# Mutating a nanobody against an archaeal SprT-like protein

The target is an SprT-like domain-containing protein from a Candidatus Poseidoniales archaeon.

Target sequence: MPRPTPAQHEALLRLREHVVSHMNDLGMLGPGNQELLFNTPLGVLRKNATQRHGVTRWKRHQEGLELLTVDLHPRLLTEEWTDYGTFVMFHEFIHALGWRAHDAEFRSLEARWPNKQAVSQGPLFTNTLRLEQAKWIWYCPSCEGKFPRKRRANGRFQCRGCKVNLLDMPRSSSR

Starting nanobody, numbered sequentially along the chain: QVQLQESGGGLVQPGGSLRLSCAASGTIRGLNAAGWYRQAPGKERELVASIITETYTKYAESVEGRFTISRDNVKNTLYLQMNSLKPEDTAMYYCRDKLEDSWGQGTQVTVSS

Backbone model:
Amino acid sequence: MPRPTPAQHEALLRLREHVVSHMNDLGMLGPGNQELLFNTPLGVLRKNATQRHGVTRWKRHQEGLELLTVDLHPRLLTEEWTDYGTFVMFHEFIHALGWRAHDAEFRSLEARWPNKQAVSQGPLFTNTLRLEQAKWIWYCPSCEGKFPRKRRANGRFQCRGCKVNLLDMPRSSSR
Amino acid sequence: QVQLQESGGGLVQPGGSLRLSCAASGTIRGLNAAGWYRQAPGKERELVASIITETYTKYAESVEGRFTISRDNVKNTLYLQMNSLKPEDTAMYYCRDKLEDSWGQGTQVTVSS
Repeated sequence: MPRPTPAQHEALLRLREHVVSHMNDLGMLGPGNQELLFNTPLGVLRKNATQRHGVTRWKRHQEGLELLTVDLHPRLLTEEWTDYGTFVMFHEFIHALGWRAHDAEFRSLEARWPNKQAVSQGPLFTNTLRLEQAKWIWYCPSCEGKFPRKRRANGRFQCRGCKVNLLDMPRSSSR
Repeated sequence: QVQLQESGGGLVQPGGSLRLSCAASGTIRGLNAAGWYRQAPGKERELVASIITETYTKYAESVEGRFTISRDNVKNTLYLQMNSLKPEDTAMYYCRDKLEDSWGQGTQVTVSS
């Protein structure tokens, strides 16, 4: 598990202050749960992760489950993604309170988050990660479609609309 | 692993009251996210009441105003106070811990004249 840099750790602490403040305003916390969330260790995911934006981690003991950490994708800790990152931490804190599954009650709690624009940024964040991590563009010479991928197509895939073989283009570095 | 034991069920006349208890063991966190569910014969299991947060609870519409969920964190016990009981409240009542998705074995409540 990667360790957060000092700057990342400071950003995580700032996000937690915002999240706990909002959860208190929503009437979601009493003293015990507030202490739990402030004592929860905060961490980061590997920067090349694409499957999850945040994770609440547990360890099974004979005497029960121990809350280990709440980890966020480090890309969320930038100014561009602060609002969405705050929502991701809120989502993970609902898990930390004991709501493991994304059932109707979880979604009811989640829906109380006031910044609805931030909530909707999940797909945009996923797409940003995909684009930043792509090493290849699969190019359709017919429609000029460009499809970012981690691996070469090597002539094995076709453009669905044009039914022509996709060409491999190396992704140029960002300027 | 959490283990849940319900008690307090029984036979009661319409308009009567019962208090169900759910004692939890084998948990570090206690019953922080937990609730009561019920299942009548031939029907699907349904939510009766849950503690969403320390200060926020949710009830099925059919029991609101009549049932009260509460928790004793020292005894690690979840309660369901059931007042003004009706025949349609007859069911097996189950305690559920949301963290481990664990269920008790249930306690029968029968409301009959």

All structures, and all verdicts on whether a mutation helps binding, are computed rather than measured.

## Ser50Ile and Leu99Thr

With Ser50Ile in CDR2 and Leu99Thr in CDR3, the modelled interface improves greatly. Serine only grazes the target's Glu105, whereas isoleucine rests against both Glu105 and Trp99. Threonine gives up leucine's contact with target Leu65 but still hydrogen-bonds to Gly98 and Arg100. The binder's Lys58 also gains a salt bridge to Glu105. Neither mutation can be credited alone, and both pass into the new parent.

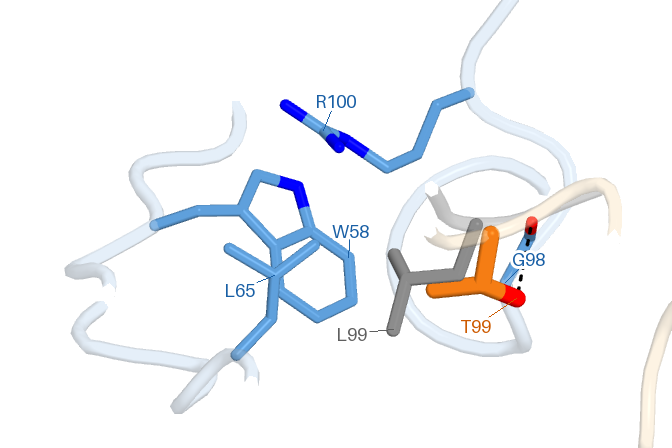
Leu99Thr beside target Trp58, Leu65, Gly98 and Arg100, with the old side chain gray, the new one orange and target residues blue. These views use one predicted model apiece and draw its polar contacts as dashes; the discussion ignores those that don't recur across predictions.

## Arg29Pro

Predicted affinity is essentially unchanged by Arg29Pro in CDR1. Arginine lies against target Trp58 and hydrogen-bonds to the Ala96 backbone. Proline loses that bond but touches both Trp58 and Leu65, so the bond appears dispensable. The parent stays.

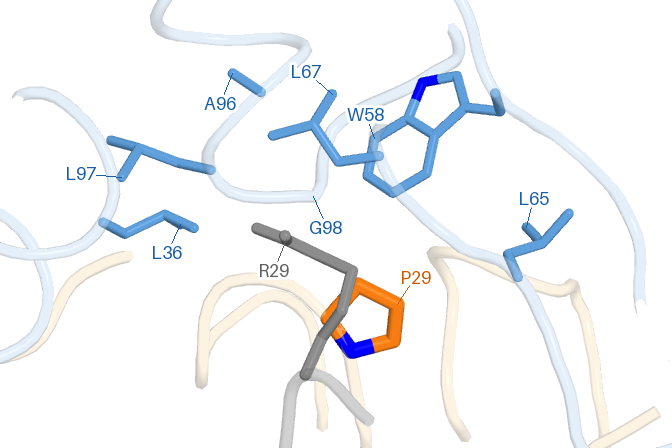
Arg29Pro near target Trp58, Leu65 and Ala96.

## Ile28Arg

Ile28Arg, also in CDR1, scores level with the parent and is not adopted. Isoleucine touches target Glu63, Gly64 and Glu66, and arginine adds His61 and Leu65. It forms no salt bridge with either glutamate, which may be why its charge brings no advantage.

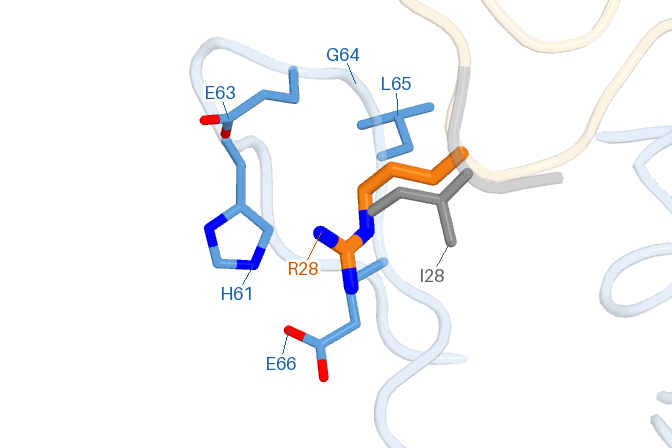
Ile28Arg beside target residues His61 and Glu63 to Glu66.

## Ile28Thr

Ile28Thr leaves predicted binding about where it was. The smaller threonine makes no consistent contact with the target, and the binder's Arg29 also loses its hold on Trp58 and Ala96. This stretch of CDR1 seems to contribute little, and the parent is retained.

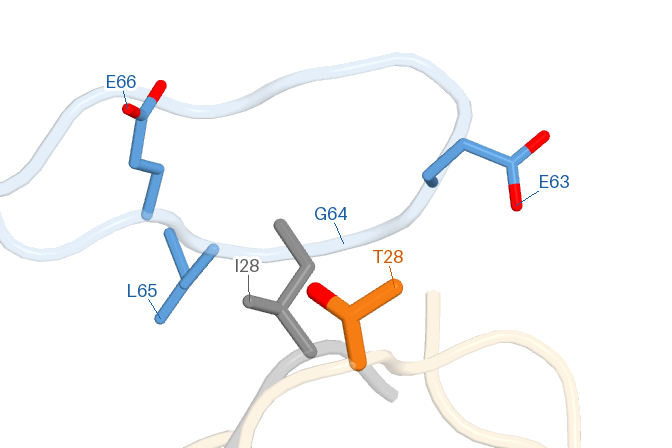
Ile28Thr near target Glu63, Gly64, Leu65 and Glu66.

## Thr53His

The Thr53His variant, altered in CDR2, is predicted to bind far worse. Threonine sits against target Met28, but histidine lies against Asn33 instead. The binder's Glu54 loses contact with Gly30, and its Lys58 loses the salt bridge to Glu105. The ring is probably too bulky to let the loop sit as before.

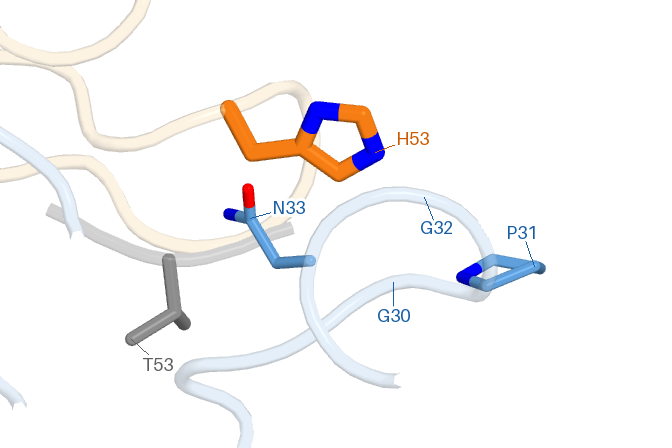
Thr53His near target Gly30 to Asn33, with the old binder overlaid on the new pose.

## Glu54Leu

The modelled interface deteriorates sharply with Glu54Leu in CDR2. Leucine preserves the main-chain hydrogen bond to target Gly27 and the contact with Gly30, and adds packing on Gly27 and Leu29, so lost contacts do not explain the result. Possibly this glycine-rich loop, with its exposed backbone, favors a carboxylate over a hydrocarbon.

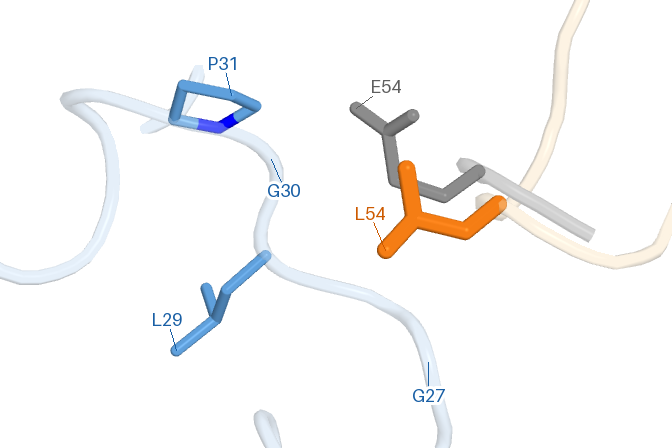
Glu54Leu beside target Gly27, Leu29, Gly30 and Pro31.

## Arg29Tyr and Glu100Tyr

Together, Arg29Tyr and Glu100Tyr are predicted to impair binding. Tyr29 trades arginine's bond to the target's Ala96 backbone for a nonpolar site formed by Leu36, Trp58 and Leu67. In CDR3, Tyr100 forfeits glutamate's salt bridge to target Arg60 and only brushes Leu65. Losing that charge pair is a plausible cause, though the two effects cannot be separated.

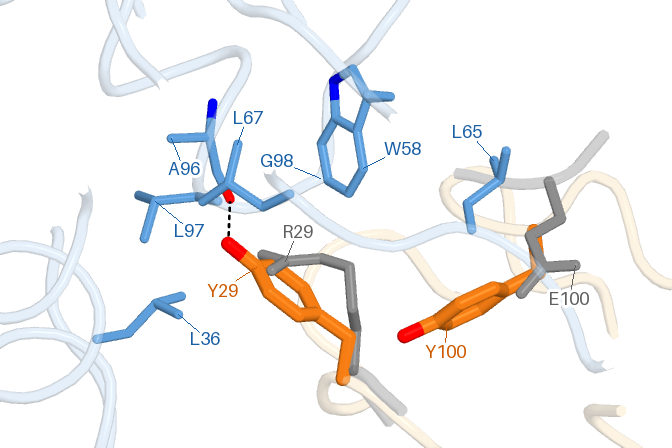
Arg29Tyr and Glu100Tyr, with target residues including Leu36, Trp58, Leu65 and Leu67.

## Ala33Tyr and Thr99Val

Combining Ala33Tyr in CDR1 with Thr99Val gives a variant far inferior by the score. In the parent, Ala33 touches target Trp99, and Thr99 hydrogen-bonds to Gly98 and Arg100. The variant cannot be placed reliably on the target, so its contacts are unknown. Tyrosine may overfill alanine's space, or valine may miss threonine's hydroxyl.

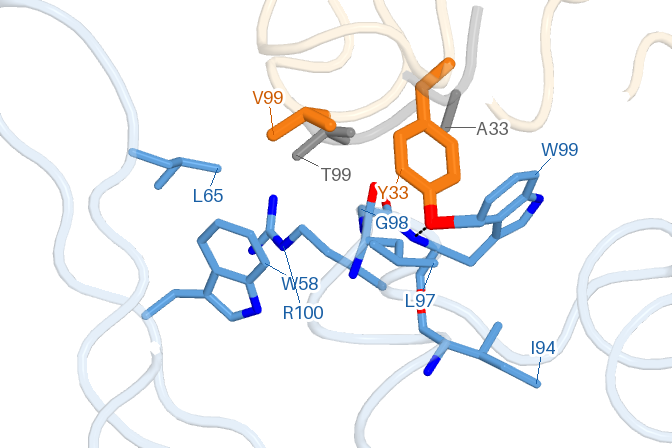
Ala33Tyr and Thr99Val near target Trp58, Gly98, Trp99 and Arg100.

## Lys98His

Predicted affinity is much lower after Lys98His in CDR3. Lysine forms salt bridges with both Asp103 and Glu105 of the target. Histidine, shorter and mostly uncharged, makes neither and leans on Trp99. This acidic pair appears to need a positive charge with enough reach.

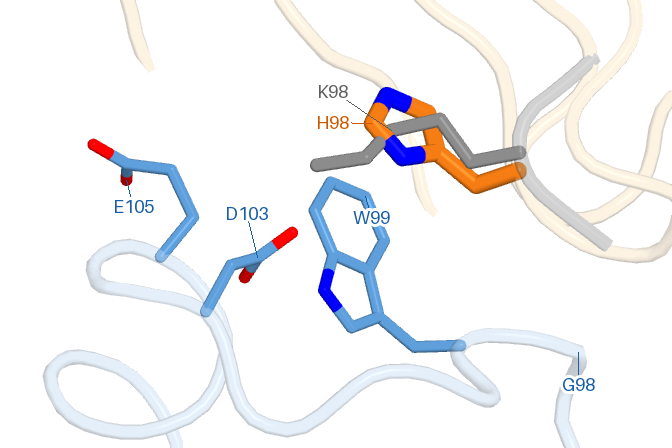
Lys98His beside target Trp99, Asp103 and Glu105.

## Thr53Phe and Tyr56Gln

The CDR2 pair Thr53Phe and Tyr56Gln is predicted to bind much worse. Phenylalanine extends beyond target Met28 to Ile94, Leu97, Trp99 and Leu109. Glutamine replaces tyrosine's packing on Arg112 with hydrogen bonds to that residue and to the Leu26 and Gly27 backbone. These richer contacts do not account for the decline, and this variant alone cannot show which mutation is responsible.

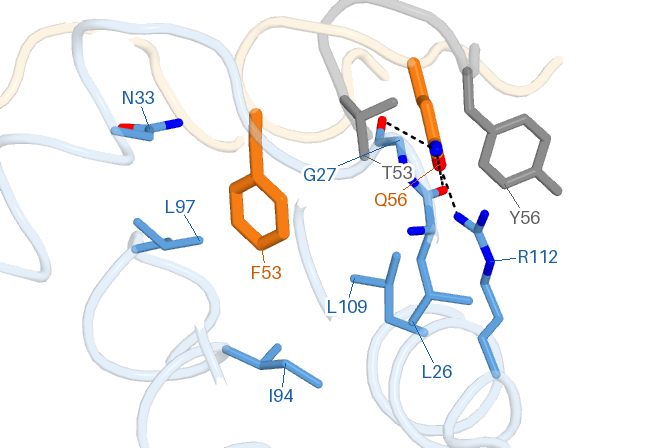
Thr53Phe and Tyr56Gln near target Gly27, Leu97, Leu109 and Arg112, with the old binder overlaid on the new pose.

## Tyr56Leu

Tyr56Leu is predicted to improve binding and becomes the parent. Like tyrosine, leucine touches target Arg112, but it also reaches Met28. The binder's Ile52 regains its packing and backbone hydrogen bond with Trp99, and its Thr53 bonds to the Met28 backbone, although its Arg29 loses contact. A smaller aliphatic side chain probably suits the methionine and lets CDR2 settle more closely.

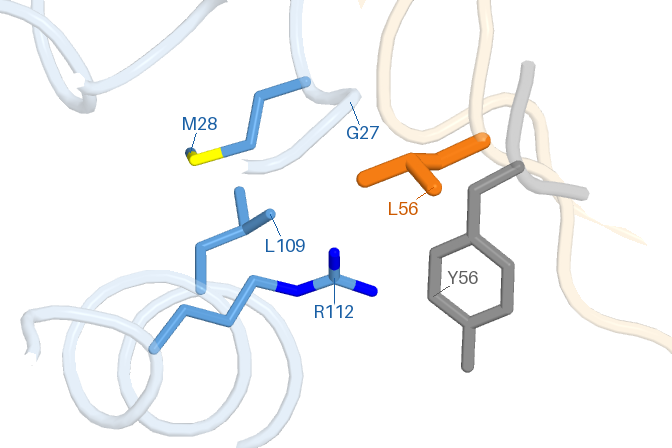
Tyr56Leu near target Met28, Leu109 and Arg112, with the old binder overlaid on the new pose.

## Thr55Val

The modelled interface holds steady with Thr55Val in CDR2, and the parent stands. Threonine hydrogen-bonds to the backbone of target Gly27 and Met28 and touches Leu29. Valine, similar in shape but lacking the hydroxyl, lies against Met28 and Leu29. Nonpolar contact may compensate for the missing bonds.

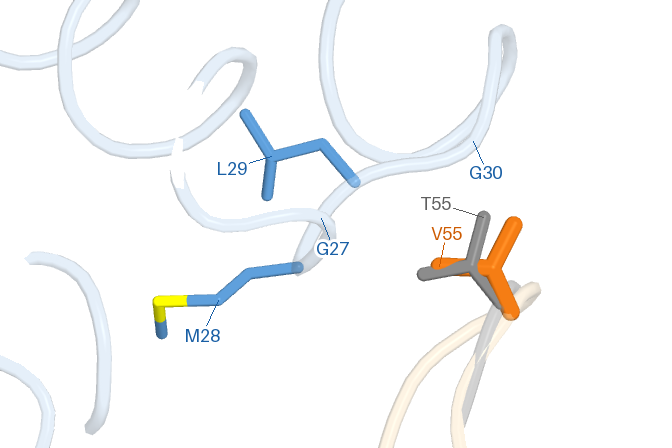
Thr55Val beside target Gly27, Met28 and Leu29.

## Thr53Phe

On its own, Thr53Phe is far inferior to the parent by the score. Phenylalanine reaches target Ile94, Leu97 and Leu109 but abandons threonine's packing and hydrogen bond with Met28. Its neighbors Ile52 and Glu54 lose backbone hydrogen bonds to target Trp99 and Asn33, respectively. As with histidine, a ring here seems to unseat the loop.

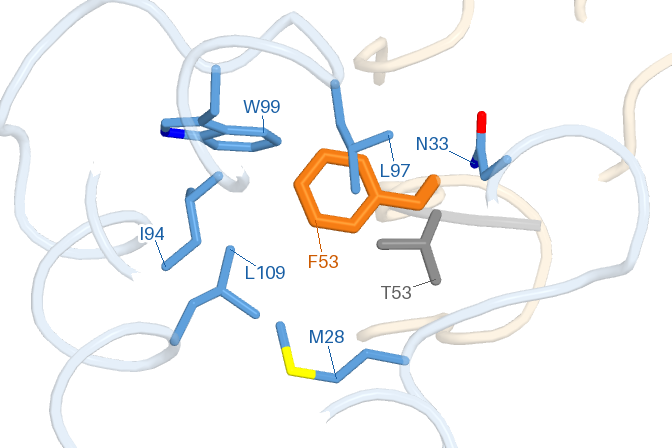
Thr53Phe among target Met28, Ile94, Leu97 and Leu109.

## Ile28Thr with Leu56 present

On the current parent, Ile28Thr makes no clear difference to predicted affinity and is not kept. Isoleucine contacts target Gly64, Leu65 and Glu66, while threonine just skims Glu63. Again, packing at this position appears optional.

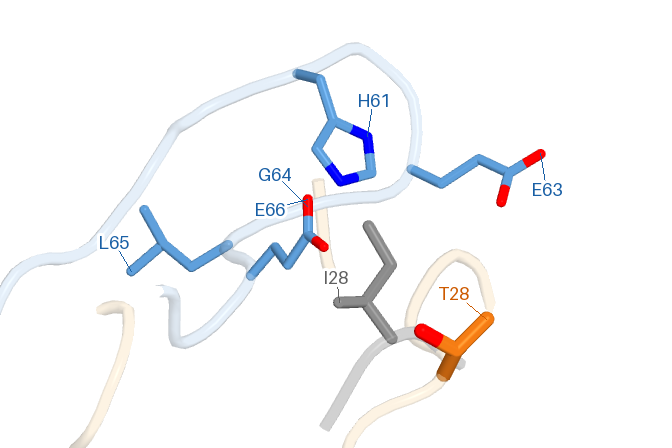
Ile28Thr near target His61 and Glu63 to Glu66.

## Glu54Asn

Glu54Asn is predicted to bind worse. In this parent, glutamate hydrogen-bonds to the backbone of target Gly30, Gly32 and Asn33. The shorter, neutral asparagine has no lasting contact, and binder residues 52, 53 and 55 each lose a hydrogen bond. Taken with the leucine result, this suggests that glutamate's charge and reach help anchor CDR2.

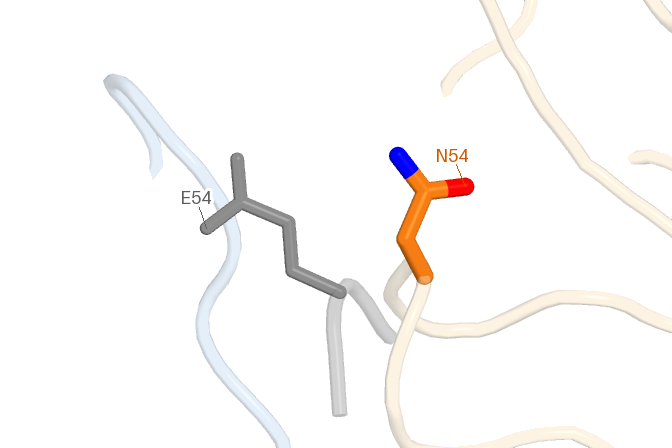
Glu54Asn, with the old binder overlaid on the new pose and no target residue near enough to draw.

## The resulting design

The best design carries Ser50Ile, Tyr56Leu and Leu99Thr. It is predicted to bind far better than the starting nanobody, with a confidently modelled interface.

Final sequence: QVQLQESGGGLVQPGGSLRLSCAASGTIRGLNAAGWYRQAPGKERELVAIIITETLTKYAESVEGRFTISRDNVKNTLYLQMNSLKPEDTAMYYCRDKTEDSWGQGTQVTVSS

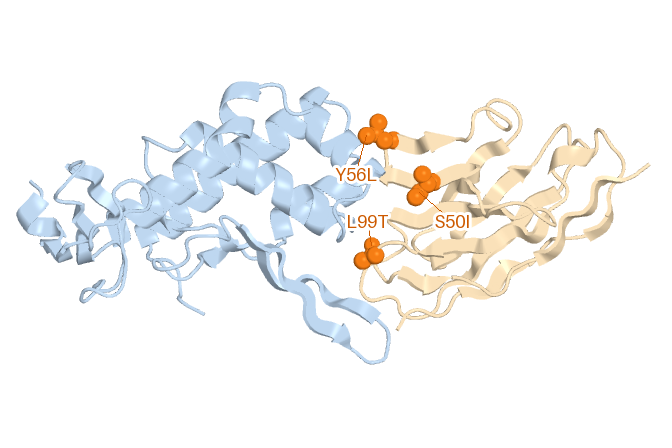
The final complex, with the target pale blue, the binder pale orange and the mutated side chains as orange spheres.

## What this target wants

The predictions favor an interface carried by CDR2 and CDR3. In CDR2, they favor a small residue such as threonine at 53, glutamate at 54 facing the target's Gly30 to Asn33 backbone, and leucine at 56 against target Met28 and Arg112. In CDR3, they favor lysine at 98 for target Asp103 and Glu105. Binder Ile50 and Thr99 are supported as a pair, and Glu100, opposite target Arg60, is probably worth preserving.

Binder position 28 tolerates arginine or threonine, 29 accepts proline, and 55 accepts valine. The models argue against rings at 53, leucine or asparagine at 54, histidine at 98, and the combinations Ala33Tyr with Thr99Val and Arg29Tyr with Glu100Tyr. Extra contacts alone are a poor guide, especially when they cost the hydrogen bonds and salt bridges already in place.